Designing a minibinder for SsrA-binding protein

The target is SsrA-binding protein: MKQARAAAKAERAAKAPEPSLDNRRARHEYEKLESLEAGLALQGSEIKSIRRGNLSINEAFARLRDGELYLVNLTIPPYKEASHFNHEPNRPRKLLLHREQIERLAGRAAEKGLTLVPWRLYFKNGRVKIELALVRGKKLWDRRRDIQARDVQREIARSVAR

Starting binder: MTEREEKALEDRIMRLARRYLREHGIRISNRRLKIFVYKYVEGQSSPEFRPEEVAGLIEELLAE

Modelled complex:
């Protein structure tokens, strides 16, 4: 009896998943210069949806608006068990930071080639946290050169075959 | 410039930039393009953008 109840309690506690989401595309496209932990202002249905793990942070980035940083381009799927209420999937969400952090990061992100992206989304003490990263885009010259080289190789191959 | 004008300008520049990129075989992720365009528009006081300006805009992005 006691062992079965303890196992059931442990199973119920384990059923409150707290996934960690990496921004894999950002890690490929950007060099991280620095990062800090930020909170994220969420509705209850959004938190439940995140616990399901059916979302990506790959397209998200931070934008300054009215003196606050917002995470935009983040789609949080509707939570199906909410019969009537659900969140707007694509709404901007406020990042929770100290004023000094906002001013510093926004000033850095205004520089050419720098931006703010979510590096990771995770849970801390039952709350959603964002590793907010100041990043530098990797040079697009390498991509442009690769495209041009492929185009030249394709054109040469076509000329030879014909 | 108003928020409505700002959004309209962002959308218009995105359409022009995507067309330019397609025509020139330049591959840039939508996220990087959108971030760049949003920052460009934030620096503008006028909602005007001439279509011929798109080439200079993209060259600036590629130089980053």

Every structure and binding outcome here is a computer prediction rather than a measurement.

1. What follows from I to V at position 35 and E to Q at position 42, both in the binder's second helix? The design is predicted to bind better and becomes the reference, carrying both changes forward. The binder repositions, with V35 resting against target F61 and T115 as I35 did. Position 42 trades a salt bridge with target R63 for a hydrogen bond to the L64 backbone. Neither change can be credited alone.

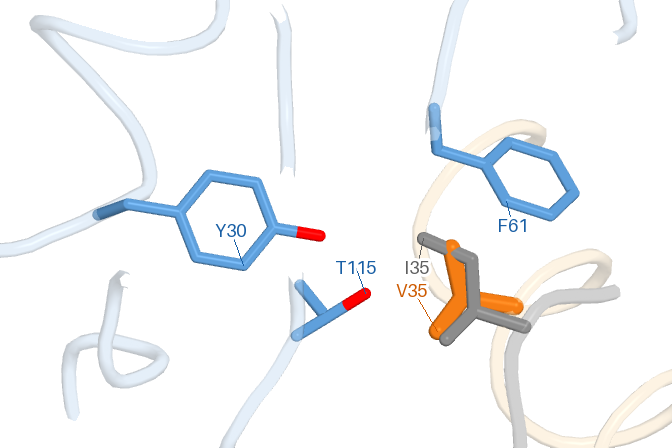
I to V at position 35 beside target Y30, F61 and T115, with the old side chain gray, the new one orange and target residues blue. The close-ups each come from a single predicted structure, whose polar contacts are dashed; a bond that most other predictions lack is treated as absent in the text.

2. How does R to Y at position 31, in the same helix, fare? Predicted binding is far better, and this design becomes the reference. R31 formed a salt bridge with target E29 and hydrogen-bonded to the N58 backbone. Y31 keeps contact with target A26, Y30 and E59, adds R25, A60 and F61, and hydrogen-bonds to N23 and the A60 backbone. A ring with a polar tip seems to suit this partly polar site.

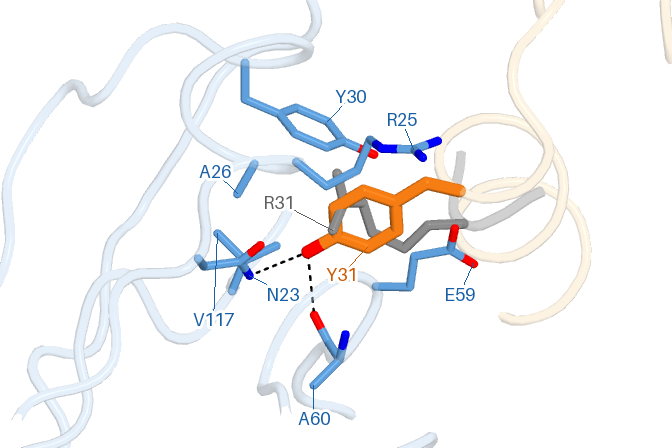
R to Y at position 31, with target N23, R25, A26, Y30, E59, A60 and V117.

3. What about E to W at position 10, in the first helix? The design is predicted to bind worse, so the reference stays. The salt bridge to target R63 disappears, and W10 finds no lasting partner. Binder K34 also leaves target F61 and N73 and pairs with E59, so the cost may lie in this indirect disturbance.

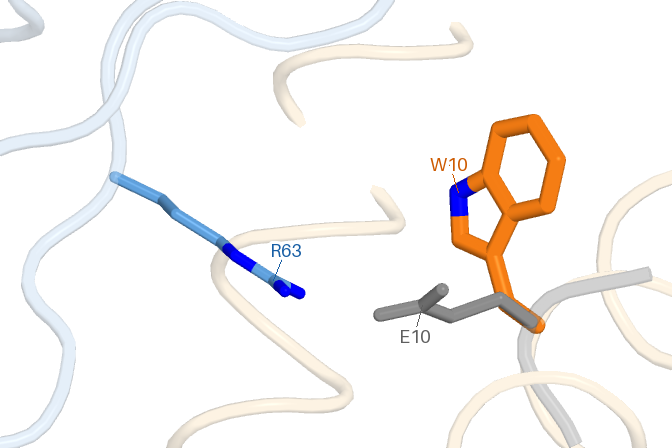
E to W at position 10, with target R63.

4. What does R to E at position 32, in the second helix, do? It makes predicted binding far worse and is dropped. R32 lay along target E29, Y30, G137 and L140, hydrogen-bonding to the E29 and K138 backbones. E32 has only a salt bridge to target R143, and the displaced binder loses Y31's bond to target N23. The shorter, acidic side chain probably cannot replace arginine's reach and hydrogen-bond donors.

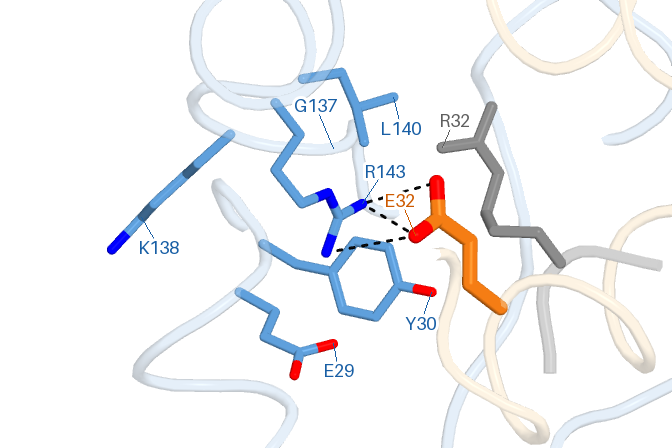
R to E at position 32, with target E29, Y30, G137, K138, L140 and R143.

5. Does L to M at position 62, in the third helix, matter? Predicted binding is about the same, and the reference stands. L62 rested against target L140, whereas M62 only grazes W141 and R143, suggesting that this hydrophobic contact contributes little.

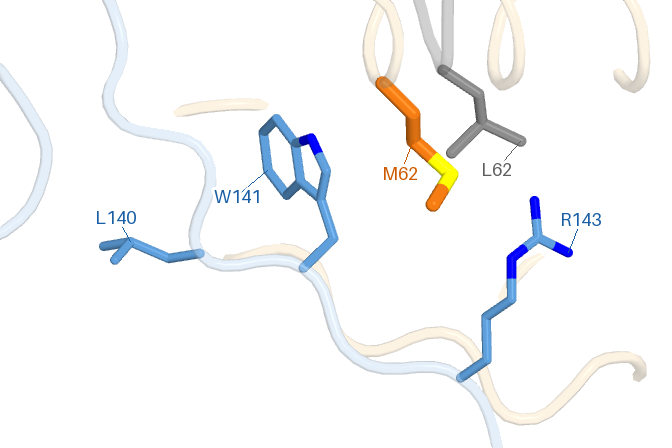
L to M at position 62, with target L140, W141 and R143.

6. How do E to Y at position 3, in the first helix, and Y to W at position 31 fare together? The design is predicted to bind worse, and neither is kept. Y3 touches target R65 without the former salt bridge. In a shifted complex, W31 reaches target V117 and still bonds to the A60 backbone, but loses N23 and F61. The larger ring may fit less well, though either change could be responsible.

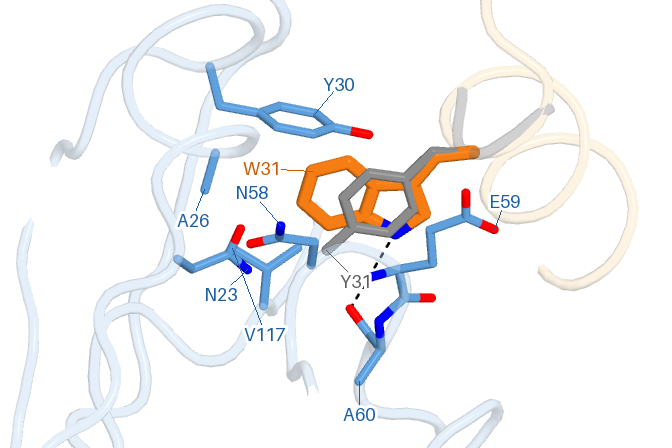
Y to W at position 31, with the old binder overlaid on the new pose, near target N23, A26, Y30, N58, E59, A60 and V117.

7. What comes of Y to F at position 31 with K to F at position 34, a helical turn away? Predicted binding is far worse, leaving the reference in place. Lacking a hydroxyl, F31 stays among target R25, Y30, E59 and F61 but bonds to neither N23 nor A60. F34 keeps lysine's contact with target F61 but loses its hydrogen bond to N73. These polar losses may add up.

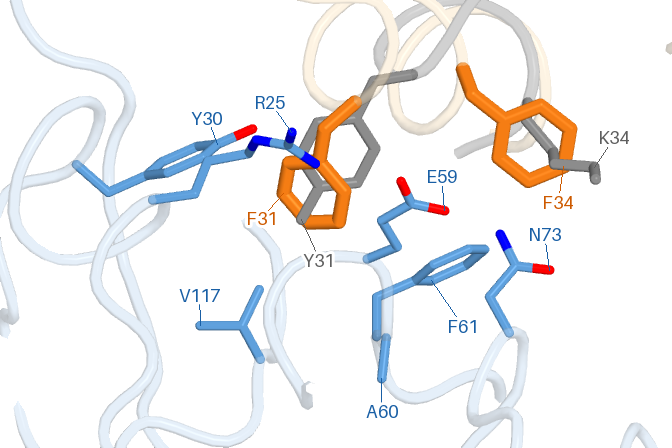
Y to F at position 31 and K to F at position 34, with target R25, Y30, E59, A60, F61, N73 and V117.

8. And K to G at position 34 with E to Q at position 64, the binder's last residue? This design is predicted to bind far worse and is set aside. G34 hardly reaches target F61 and loses N73, while Q64 gives up contact with target K112 and G113, including a hydrogen bond to the G113 backbone. The binder moves, and its E6 loses salt bridges to target R63 and R65. Glycine may also weaken the helix.

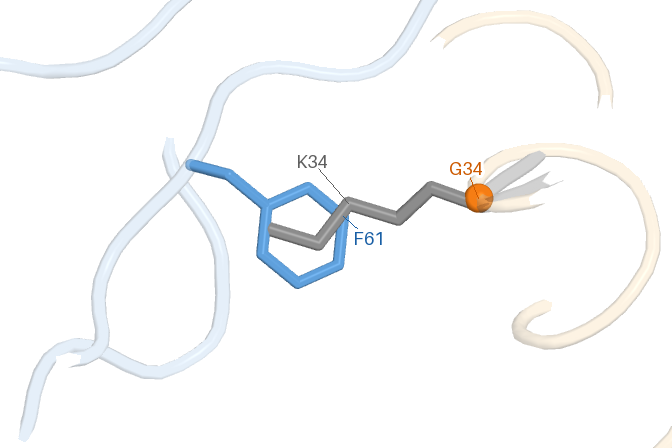
K to G at position 34, with the old binder overlaid on the new pose, near target F61.

9. What happens with Y to R at position 38, in the second helix, plus E to Q at position 64? Far worse binding is predicted, so the reference holds. R38 touches target F61 as Y38 did, and Q64 touches G113 without the hydrogen bond. As the binder shifts, Y31 loses its bond to target A60 and E10 its bridge to target R63. Arginine may be unwelcome near R63, but the two changes cannot be separated.

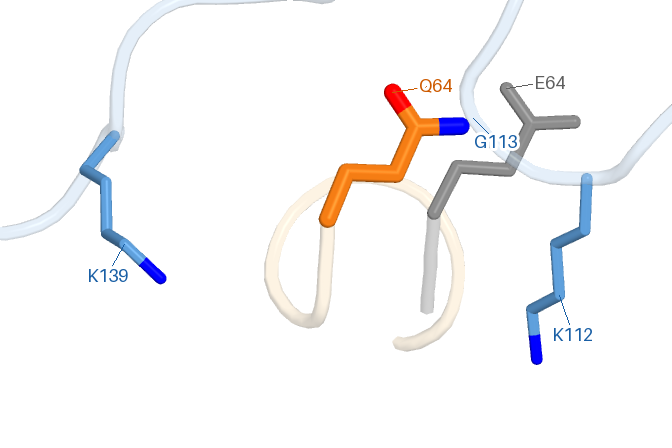
E to Q at position 64, with target K112, G113 and K139.

10. How does E to K at position 10 combine with E to H at position 64? The pair is predicted to bind worse and is not retained. K10 cannot form the salt bridge to target R63. H64 stays against target K112 and G113 but loses the backbone hydrogen bond, and binder K34 loses its bond to target N73. Removing two acids and adding a lysine plausibly suits this basic surface poorly.

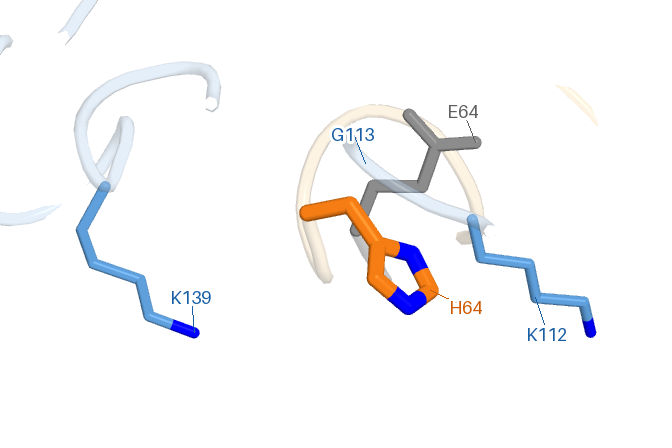
E to H at position 64, with target K112, G113 and K139.

11. What is the effect of R to N at position 27, in the loop before the second helix? Predicted binding hardly changes, and the reference remains. Neither side chain makes sustained contact with the target, which likely explains the tolerance.

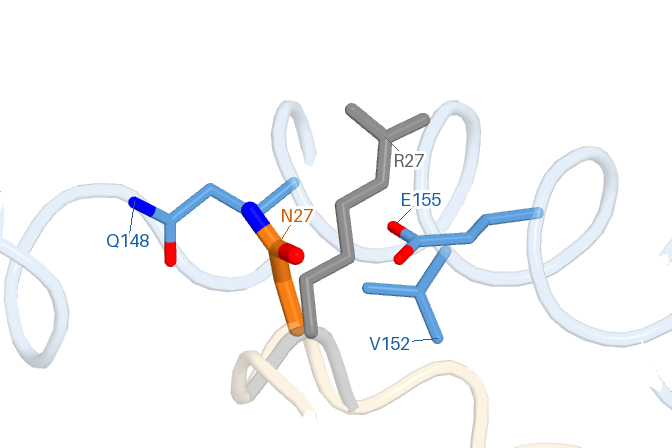
R to N at position 27, with the old binder overlaid on the new pose, near target Q148, V152 and E155.

12. What about E to L at position 3 with Q to G at position 42? The prediction is about level with the reference, which stays. L3 touches target R65 without a salt bridge, and G42 loses the hydrogen bond to the target's L64 backbone. Neither bond appears essential, although binder Y38 gains contact and a backbone hydrogen bond with target R63, which may compensate.

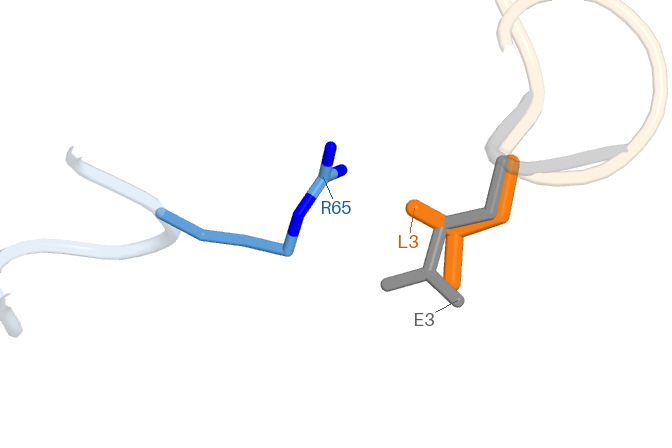
E to L at position 3, with the old binder overlaid on the new pose, near target R65.

13. How do Y to S at position 31 and K to F at position 39, both in the second helix, turn out? The design is predicted to bind far worse and is discarded. Its placement is too uncertain for new contacts to be read. Serine lacks Y31's ring, and phenylalanine cannot supply K39's hydrogen bonds to the backbones of target A109, E111 and L114, so either loss could matter.

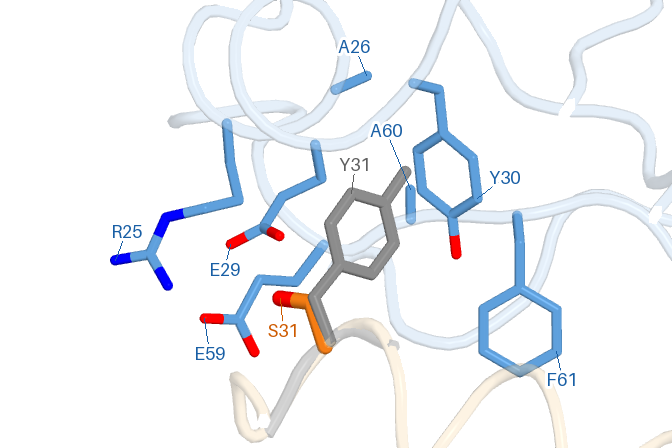
Y to S at position 31, with the variant overlaid on the earlier pose, near target R25, A26, E29, Y30, E59, A60 and F61.

14. What does V to S at position 35 do on its own? Predicted binding gets worse, so valine stays. S35 still touches target F61 and gains a hydrogen bond to Y30, but loses T115. Nonpolar bulk seems more useful here than an added polar bond.

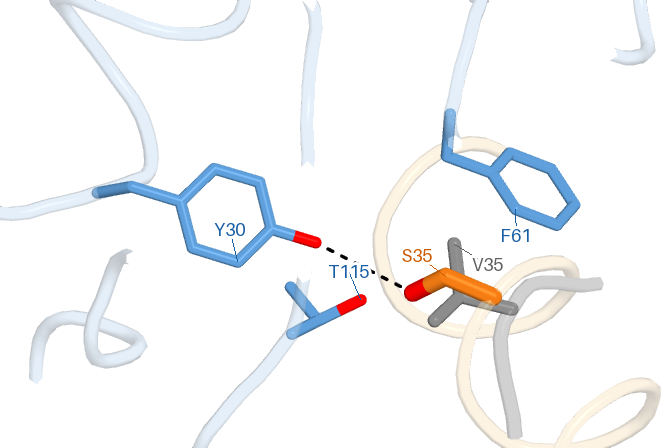
V to S at position 35, with target Y30, F61 and T115.

15. What follows from E to V at position 10 with A to S at position 63, in the third helix? The design is predicted to bind about as well as the reference, which is kept. V10 loses the salt bridge to target R63, while binder Y38 gains contact there. S63 brushes target K112, where alanine had no regular partner. The lost bridge alone therefore probably does not explain designs 3 and 10.

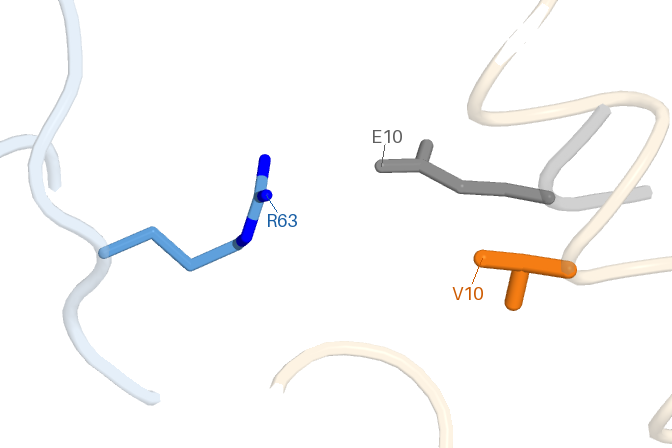
E to V at position 10, with target R63.

16. What results from E to L at position 6, in the first helix, with Y to F at position 31? Worse binding is predicted, and neither change is adopted. L6 loses the salt bridges to target R63 and R65. F31 retains most of tyrosine's neighbors but forms no hydrogen bond to target N23 or A60. This echoes design 7, though neither isolates the hydroxyl.

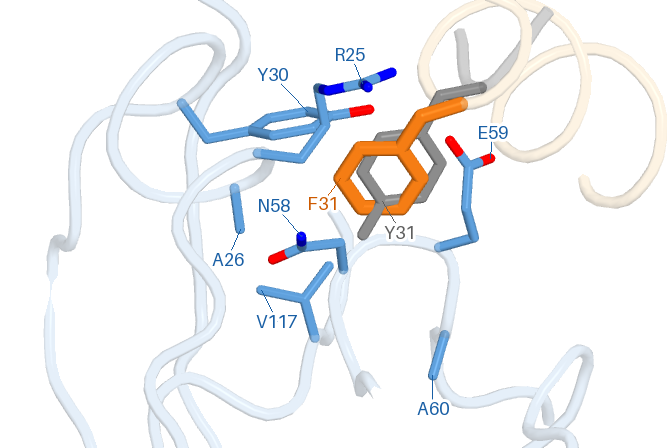
Y to F at position 31, with target R25, A26, Y30, N58, E59, A60 and V117.

The best overall is design 2, with Y31, V35 and Q42, predicted to bind far better than the starting binder: MTEREEKALEDRIMRLARRYLREHGIRISNYRLKVFVYKYVQGQSSPEFRPEEVAGLIEELLAE

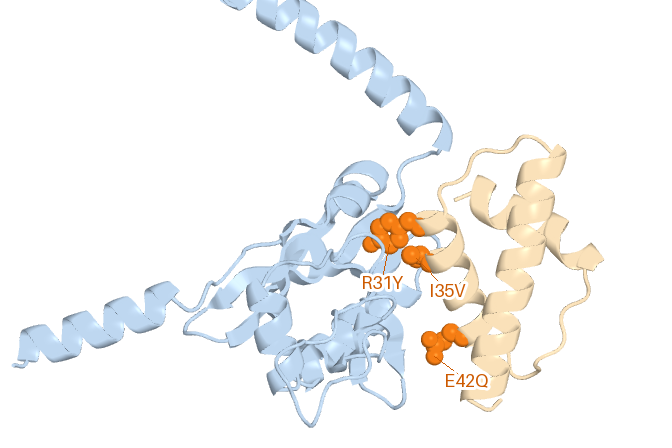
The final complex, with the target pale blue, the binder pale orange and side chains that differ from the start as orange spheres.

The predictions favor an interface carried by the binder's second helix. Single changes support tyrosine at 31, combining ring contacts with hydrogen bonds to target N23 and A60; arginine at 32, spanning target E29 to L140; and a nonpolar residue such as valine at 35, against target F61 and T115. Paired changes suggest, less firmly, keeping binder K34 and Y38 beside target F61, K39 for the backbone around target A109 to L114, and the acids E6 and E64 near the target's basic residues.

Binder positions 3, 27, 42, 62 and 63 look more forgiving, and position 10 accepts valine in the pair tested. The predictions disfavor glutamate at 32, serine at 35 and tryptophan at 10, and every design that replaces Y31 is predicted to bind worse.